The target is a SpoVT-AbrB domain-containing protein from a marine sediment metagenome.

Target sequence: MKFRILNKSGHTTMTLETPIKIKREFDKLQKQGFKALTKEGKEIKKAEEIPNTVEELVFGKDAKYSGKRGD

Starting nanobody, numbered sequentially along the chain: QVQLVETGGGLVQAGGSLRLSCVASGGTFSIYLMGWFRQAPGKERDFVAGINAEDGSTYYQDSVKGRFTISRDNAKNTVYLQMNSLKPEDTAVYYCKALLMILDTDDPGAIVWGRGTLVTVSS

Backbone model:
């Protein structure tokens, strides 16, 4: 499983080989305010919900600008 | 202030076509991915189609494969959703979503949503 974190350097990549490491790093990034997206742009809200077919997640944050959202 | 603006929604009879547009503007950014989601009354927002700007790959929900086509105009920061053979079940508010890289910010990887555009398909 590969995590790509979009940051000031462009992006940081982690390769995670076990479910325990995947859950730990996923939860750590969530606590920092990141949201996980698949390549299609679908949000994964829990590490347990990562489909077996997904090989990479991309992490970004909700925009802080005052633009309206569809809620 | 980066924003996404959808256009092209409206009322159409079953079997008809519509083309949605989503323009990203406001600031200096690059697009990592863009996509379309839809929300029917009383339902959660659901994925429709996406395009990854890094490799050009496109993705579709099974129920729209062969009927909808996502495409991108790189020069205009615009993504399109061509919707053909529309069915009443396609009735929803369609939202654009993007993952952007915004310059000159501490958190440059930004998830942005549009305001939505209503598509109504009548029988």
């Amino acid at each position: 499983m590969k995590f790509r974190i979009l940051n000031k350097s462009g992006h940081t990549t982690m390769t995670l080989e076990t479910p325990i490491k995947i859950k730990r790093e996923f939860d750590k990034l969530q606590k920092q305010g990141f949201k996980a997206l698949t390549k299609e742009g679908k949000e994964i809200k829990k590490a347990e919900e990562i489909p077996n077919t997904v090989e990479e997640l991309v992490f970004g944050k909700d925009a802080k600008y005052s633009g309206k959202r569809g809620d | 202030q980066v924003q996404l603006v959808e256009t092209g929604g409206g009322l159409v009879q079953a079997g008809g076509s519509l083309r949605l547009s989503c323009v990203a503007s406001g600031g200096t950014f690059s697009i990592y991915l863009m996509g379309w989601f839809r929300q029917a009354p009383g339902k959660e927002r659901d994925f429709v189609a996406g395009i990854n700007a890094e490799d050009g790959s496109t993705y579709y929900q099974d129920s729209v494969k062969g009927r909808f086509t996502i495409s991108r105009d790189n020069a205009k920061n615009t993504v399109y959703l061509q919707m053909n053979s529309l069915k009443p079940e396609d009735t929803a508010v369609y939202y654009c979503k993007a993952l952007l890289m915004i310059l000159d910010t501490d958190d440059p990887g930004a998830i942005v949503w549009g305001r939505g555009t209503l598509v109504t398909v009548s029988s």

All structures and binding effects described here were computed, and none was measured.

## Mutant 1: S57K

The nanobody mutation S57K, in CDR2, was predicted to be advantageous. Neither serine nor lysine kept a steady hold on the target, so the contacts did not explain the gain. This mutant became the best design so far.

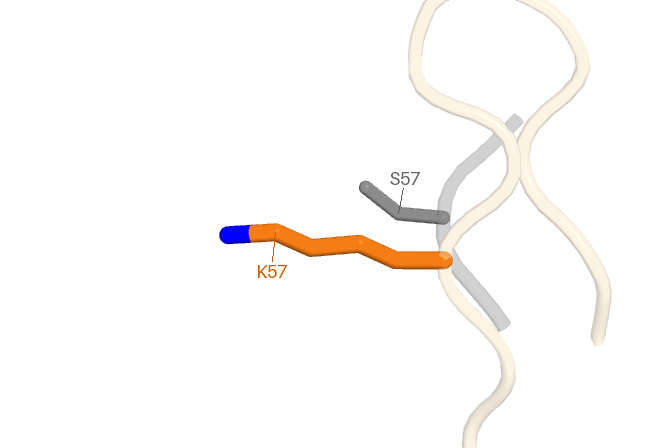
S57K, with no target residue near enough to draw; close-ups show the old side chain in gray, the new one in orange and target residues in blue. These views use one predicted model apiece and draw its polar contacts as dashes; only those that persist from model to model count as bonds in the text.

## Mutant 2: I111Y

I111Y, in CDR3, ranked far worse than the best design so far and was dropped. Isoleucine had nestled against the target's L37, G60 and K61, while its backbone hydrogen-bonded to those of K61 and A63. With tyrosine, the nanobody could not be placed reliably, perhaps because the ring was too bulky for that spot.

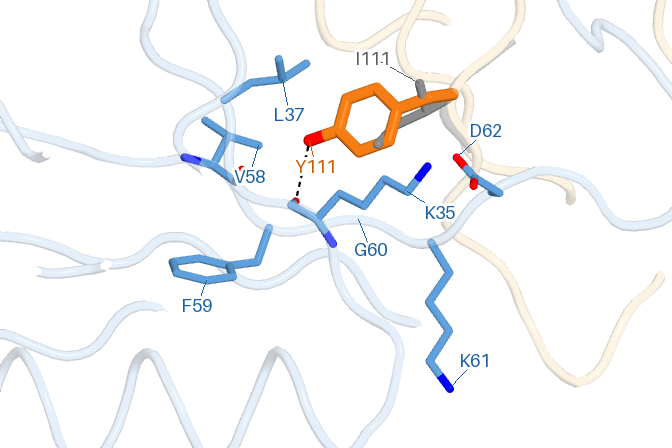
I111Y with target residues K35, L37 and V58 through D62.

## Mutant 3: G109Y

Also in CDR3, G109Y was predicted to be severely damaging and was not kept. The glycine had formed a backbone hydrogen bond with the target's K61, whereas the mutant yielded no trustworthy complex. Glycine takes little room and allows unusual backbone angles, and the loop may have needed either property.

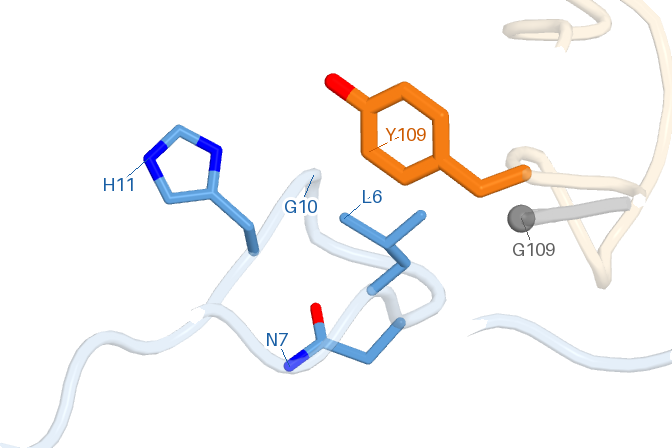
G109Y with target residues L6, N7, G10 and H11.

## Mutant 4: I111S

Serine at CDR3 position 111, I111S, was expected to hurt badly and was discarded. The binding arrangement became uncertain. A small polar residue probably could not replace isoleucine's nonpolar contact with the target's L37, G60 and K61. Together with the tyrosine result, this suggested a need for a medium-sized hydrophobic side chain.

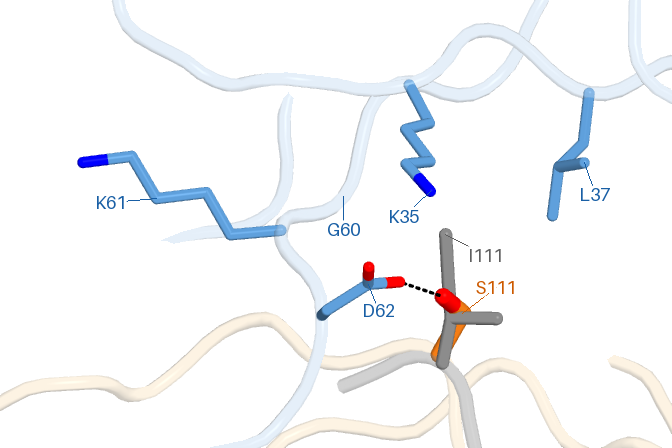
I111S with target residues K35, L37, G60, K61 and D62.

## Mutant 5: Y32F

The CDR1 mutation Y32F ranked worse, so tyrosine stayed. In the best design so far, its ring lay against the target's L6, and phenylalanine touched both L6 and R4, which left the drop unexplained. The missing hydroxyl may have mattered, since it could account for the hydrogen bond to R4 seen in the starting design.

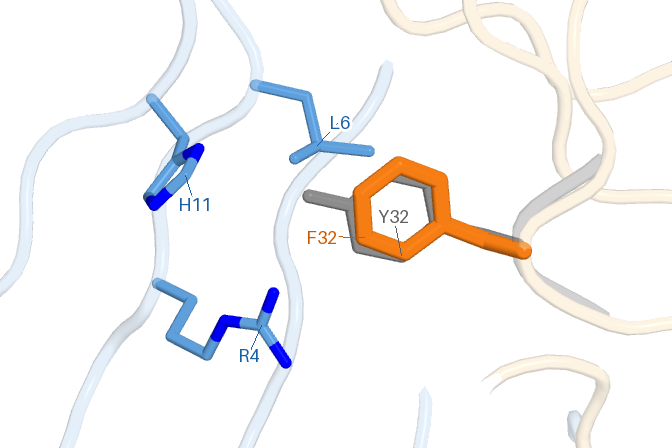
Y32F with target residues R4, L6 and H11.

## Mutant 6: N52Y and Y59E

Together, N52Y and Y59E in CDR2 were predicted to be strongly damaging, and neither was retained. Position 52 traded a hydrogen bond to the backbone of the target's K39 for simple contact with that residue, which the nanobody's L33 now also reached. Position 59 lost K39 and put an acid beside the target's E40. The lost bond or charge repulsion could have been responsible.

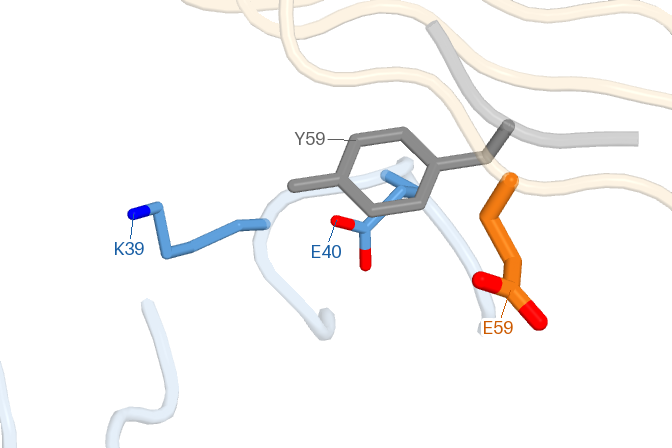
Y59E with target residues K39 and E40.

## Mutant 7: G50L and D107G

Combining G50L in CDR2 with D107G in CDR3 ranked far worse, and the pair was dropped. Leucine pressed against the target's E40, which glycine had only grazed, while the nanobody's L33 and F47 lost their hold on target residues E40 to K42. Position 107 gave up its salt bridge to the target's K61. New contacts through the nanobody's P108 and G109 apparently did not compensate, and the cost could not be assigned to either mutation.

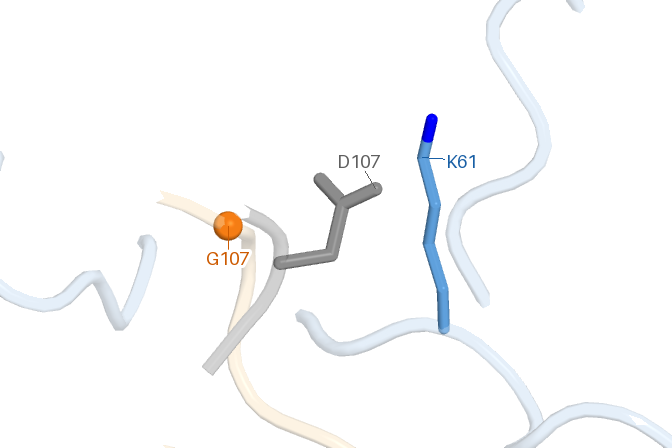
D107G with the target's K61.

## Mutant 8: Y59F

Y59F, in CDR2, was expected to hurt and was set aside. Both rings rested on the target's K39 and E40. Nearby, the nanobody's D55 gained a salt bridge to K39, but its K57 came close to that same positive charge. Tyrosine's hydroxyl may have suited this charged surface better, though the contacts offered no clear cause.

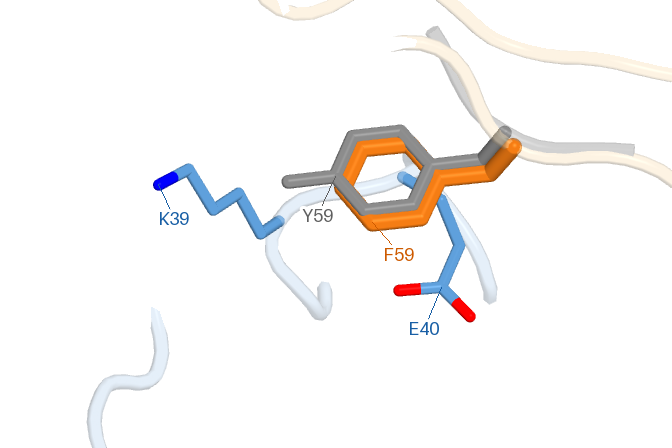
Y59F with target residues K39 and E40.

## Mutant 9: L99R

The prediction for L99R, in CDR3, was heavily damaging, so leucine remained. It had sat among the target's L6, L37 and V58, and arginine left the complex without a dependable model. Burying a long, charged side chain in that hydrophobic patch was probably too costly.

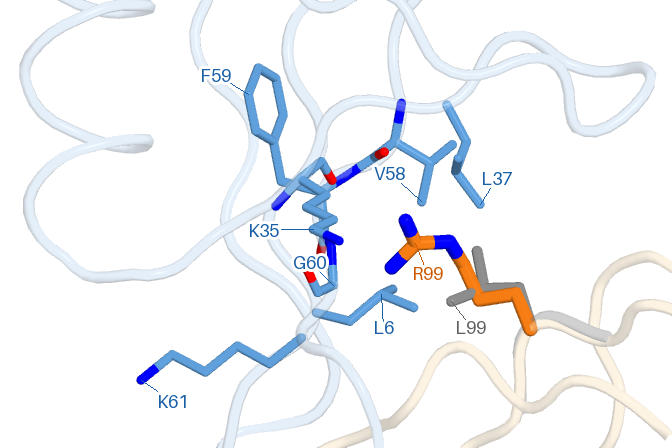
L99R, laid onto the earlier design's pose, with target residues L6, K35, L37 and V58 through K61.

## Mutant 10: I102L

I102L, in CDR3, ranked better and joined S57K in the best design so far. Isoleucine had no steady target contact in the preceding design, and leucine merely brushed the target's K8, so the benefit may have come from reshaping the loop. The nanobody's P108 met the target's F34, and its G109 gained a backbone hydrogen bond to L6. Meanwhile, its M101 shifted from the target's L6 and G10 toward N7, and its D107 no longer leaned on K61.

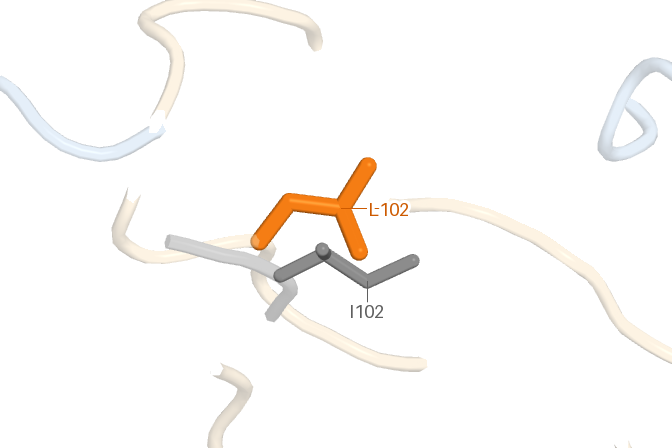
I102L, with no target residue near enough to draw.

## Mutant 11: G50Y

In CDR2, G50Y was expected to hurt considerably and was not carried forward. Glycine had only skimmed the target's E40, and with tyrosine no convincing complex emerged. As the earlier mutant containing G50L had also hinted, there seemed to be little room for a large side chain facing this target loop.

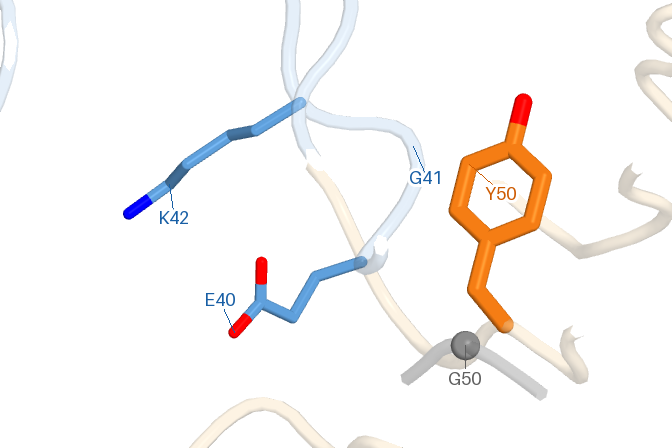
G50Y with target residues E40, G41 and K42.

## Mutant 12: Y32D and L33M

The CDR1 pair Y32D and L33M ranked far worse and was discarded. Tyrosine had hydrogen-bonded to the target's R4 and covered R4, L6 and V58, whereas aspartate offered only a salt bridge to R4. Methionine reached the target's K39 and V58 instead of G41, and the nanobody's P108 lost the target's F34. Uncovering the hydrophobic patch was a plausible cause, but the mutations were not tested separately.

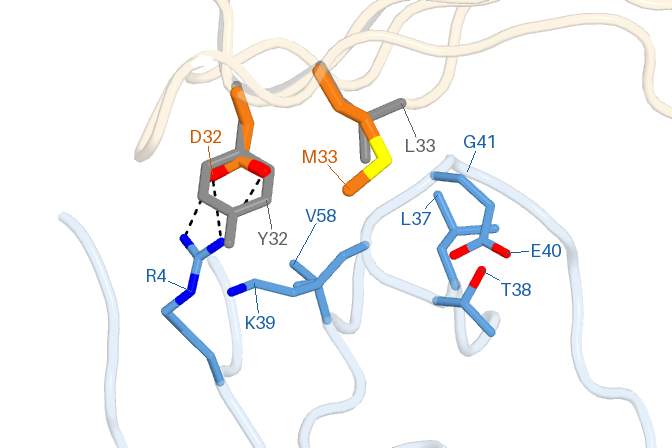
Y32D and L33M with target residues R4, L37 through G41, and V58.

## Mutant 13: M101I and A110V

M101I and A110V, both in CDR3, were predicted to be advantageous together, giving a new best design so far. Isoleucine kept methionine's contacts with the target's N7 and K8 and added L6. Valine settled against the target's A63, which alanine had hardly reached, and the nanobody's P108 gained contact with the target's I5.

The closer nonpolar fit may have outweighed the loss of the nanobody's Y32 hydrogen bond to R4 and its L99 contact with L6. Either mutation, or both, could have supplied the benefit.

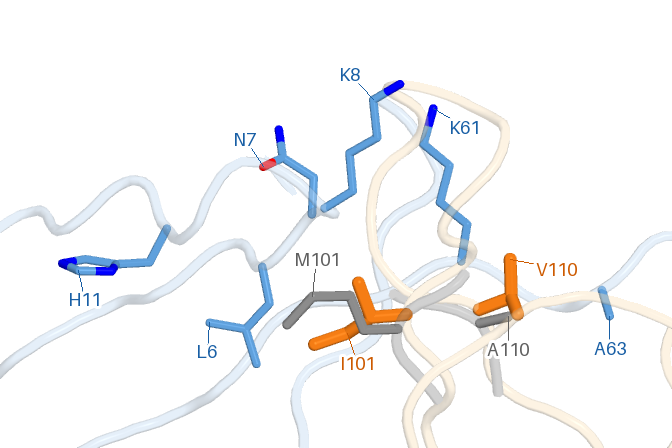
M101I and A110V with target residues L6, N7, K8, H11, K61 and A63.

## Mutant 14: L103I

The CDR3 mutation L103I ranked worse, so leucine was kept. It had rested against the target's K8, while isoleucine found no steady partner, perhaps because it branches closer to the backbone. The nanobody's P108 also lost the target's I5, although its Y32 and L99 recovered their contacts with the target's R4 and L6.

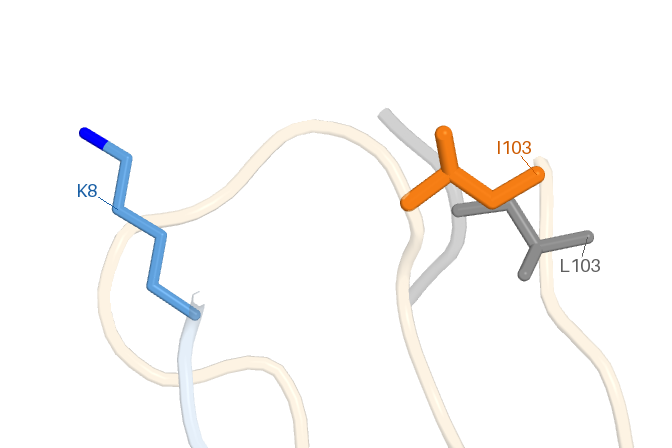
L103I with the target's K8.

## Mutant 15: P108W

P108W, in CDR3, was predicted to be highly damaging and was dropped. Tryptophan preserved proline's contacts with the target's I5 and F34 and added K61, so lost contact did not explain the result. Proline's rigid ring may have held the loop in shape, or tryptophan's bulk may have strained the fit.

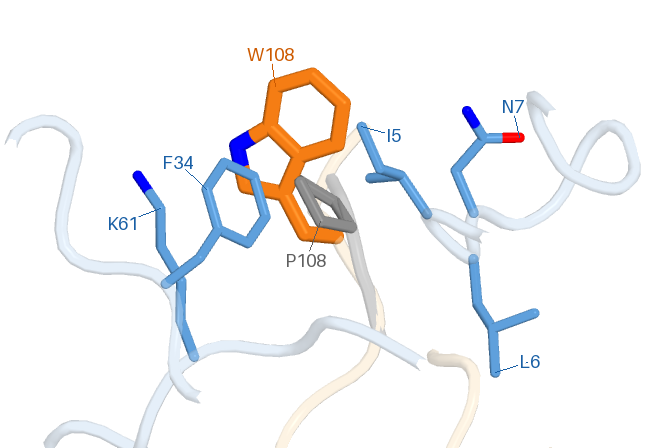
P108W with target residues I5, L6, N7, F34 and K61.

## Mutant 16: I111S

Tried on the current CDR3, I111S ranked far worse and was again discarded. This time the backbone hydrogen bonds to the target's K61 and A63 survived, but serine touched K35 and G60 and lost its close fit against L37 and K61. The nanobody's K97 also lost its hydrogen bond to the target's G41. Backbone pairing apparently could not make up for the missing hydrophobic side chain.

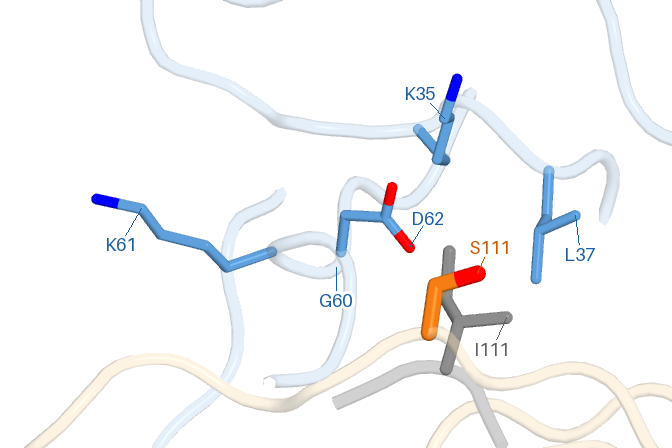
I111S with target residues K35, L37, G60, K61 and D62.

## What the predictions favor

The best design overall was mutant 13, carrying S57K, M101I, I102L and A110V. It ranked far better than the starting nanobody, and its interface was modelled with confidence.

Final sequence: QVQLVETGGGLVQAGGSLRLSCVASGGTFSIYLMGWFRQAPGKERDFVAGINAEDGKTYYQDSVKGRFTISRDNAKNTVYLQMNSLKPEDTAVYYCKALLILLDTDDPGVIVWGRGTLVTVSS

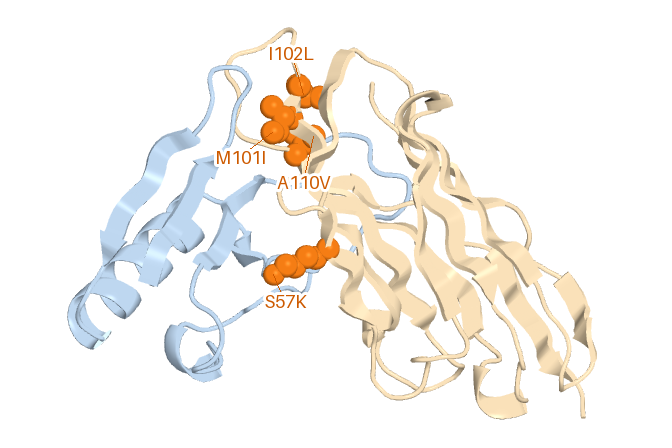
The whole final complex, with the target in pale blue, the nanobody in pale orange and side chains that differ from the start as orange spheres.

The predictions favor nonpolar cover for the target's L6, L37 and V58, supplied by medium-sized aliphatic residues at nanobody positions 99, 101 and 111 and by tyrosine at 32. They also favor a CDR3 that pairs its backbone with the target's L6, K61 and A63, using glycine at 109 and isoleucine at 111. Around these, the preferred loop has leucines at 102 and 103, proline at 108 against the target's I5 and F34, and valine at 110, which was tested only alongside M101I.

At the target's charged loop from K39 to K42, the favored design keeps glycine at nanobody position 50, tyrosine at 59, and hydrogen bonds from N52 and K97 to the target backbone. Its E54, D106 and R45 form salt bridges with the target's R4, K8 and D71, respectively, though these positions were never varied.

The predictions argue against charge at nanobody position 99, a small polar residue at 111, bulky rings at 50, 108, 109 or 111, and removing the hydroxyl from Y32 or Y59. They favor modest changes that preserve the hydrophobic patch and backbone pairing, even at positions that scarcely meet the target.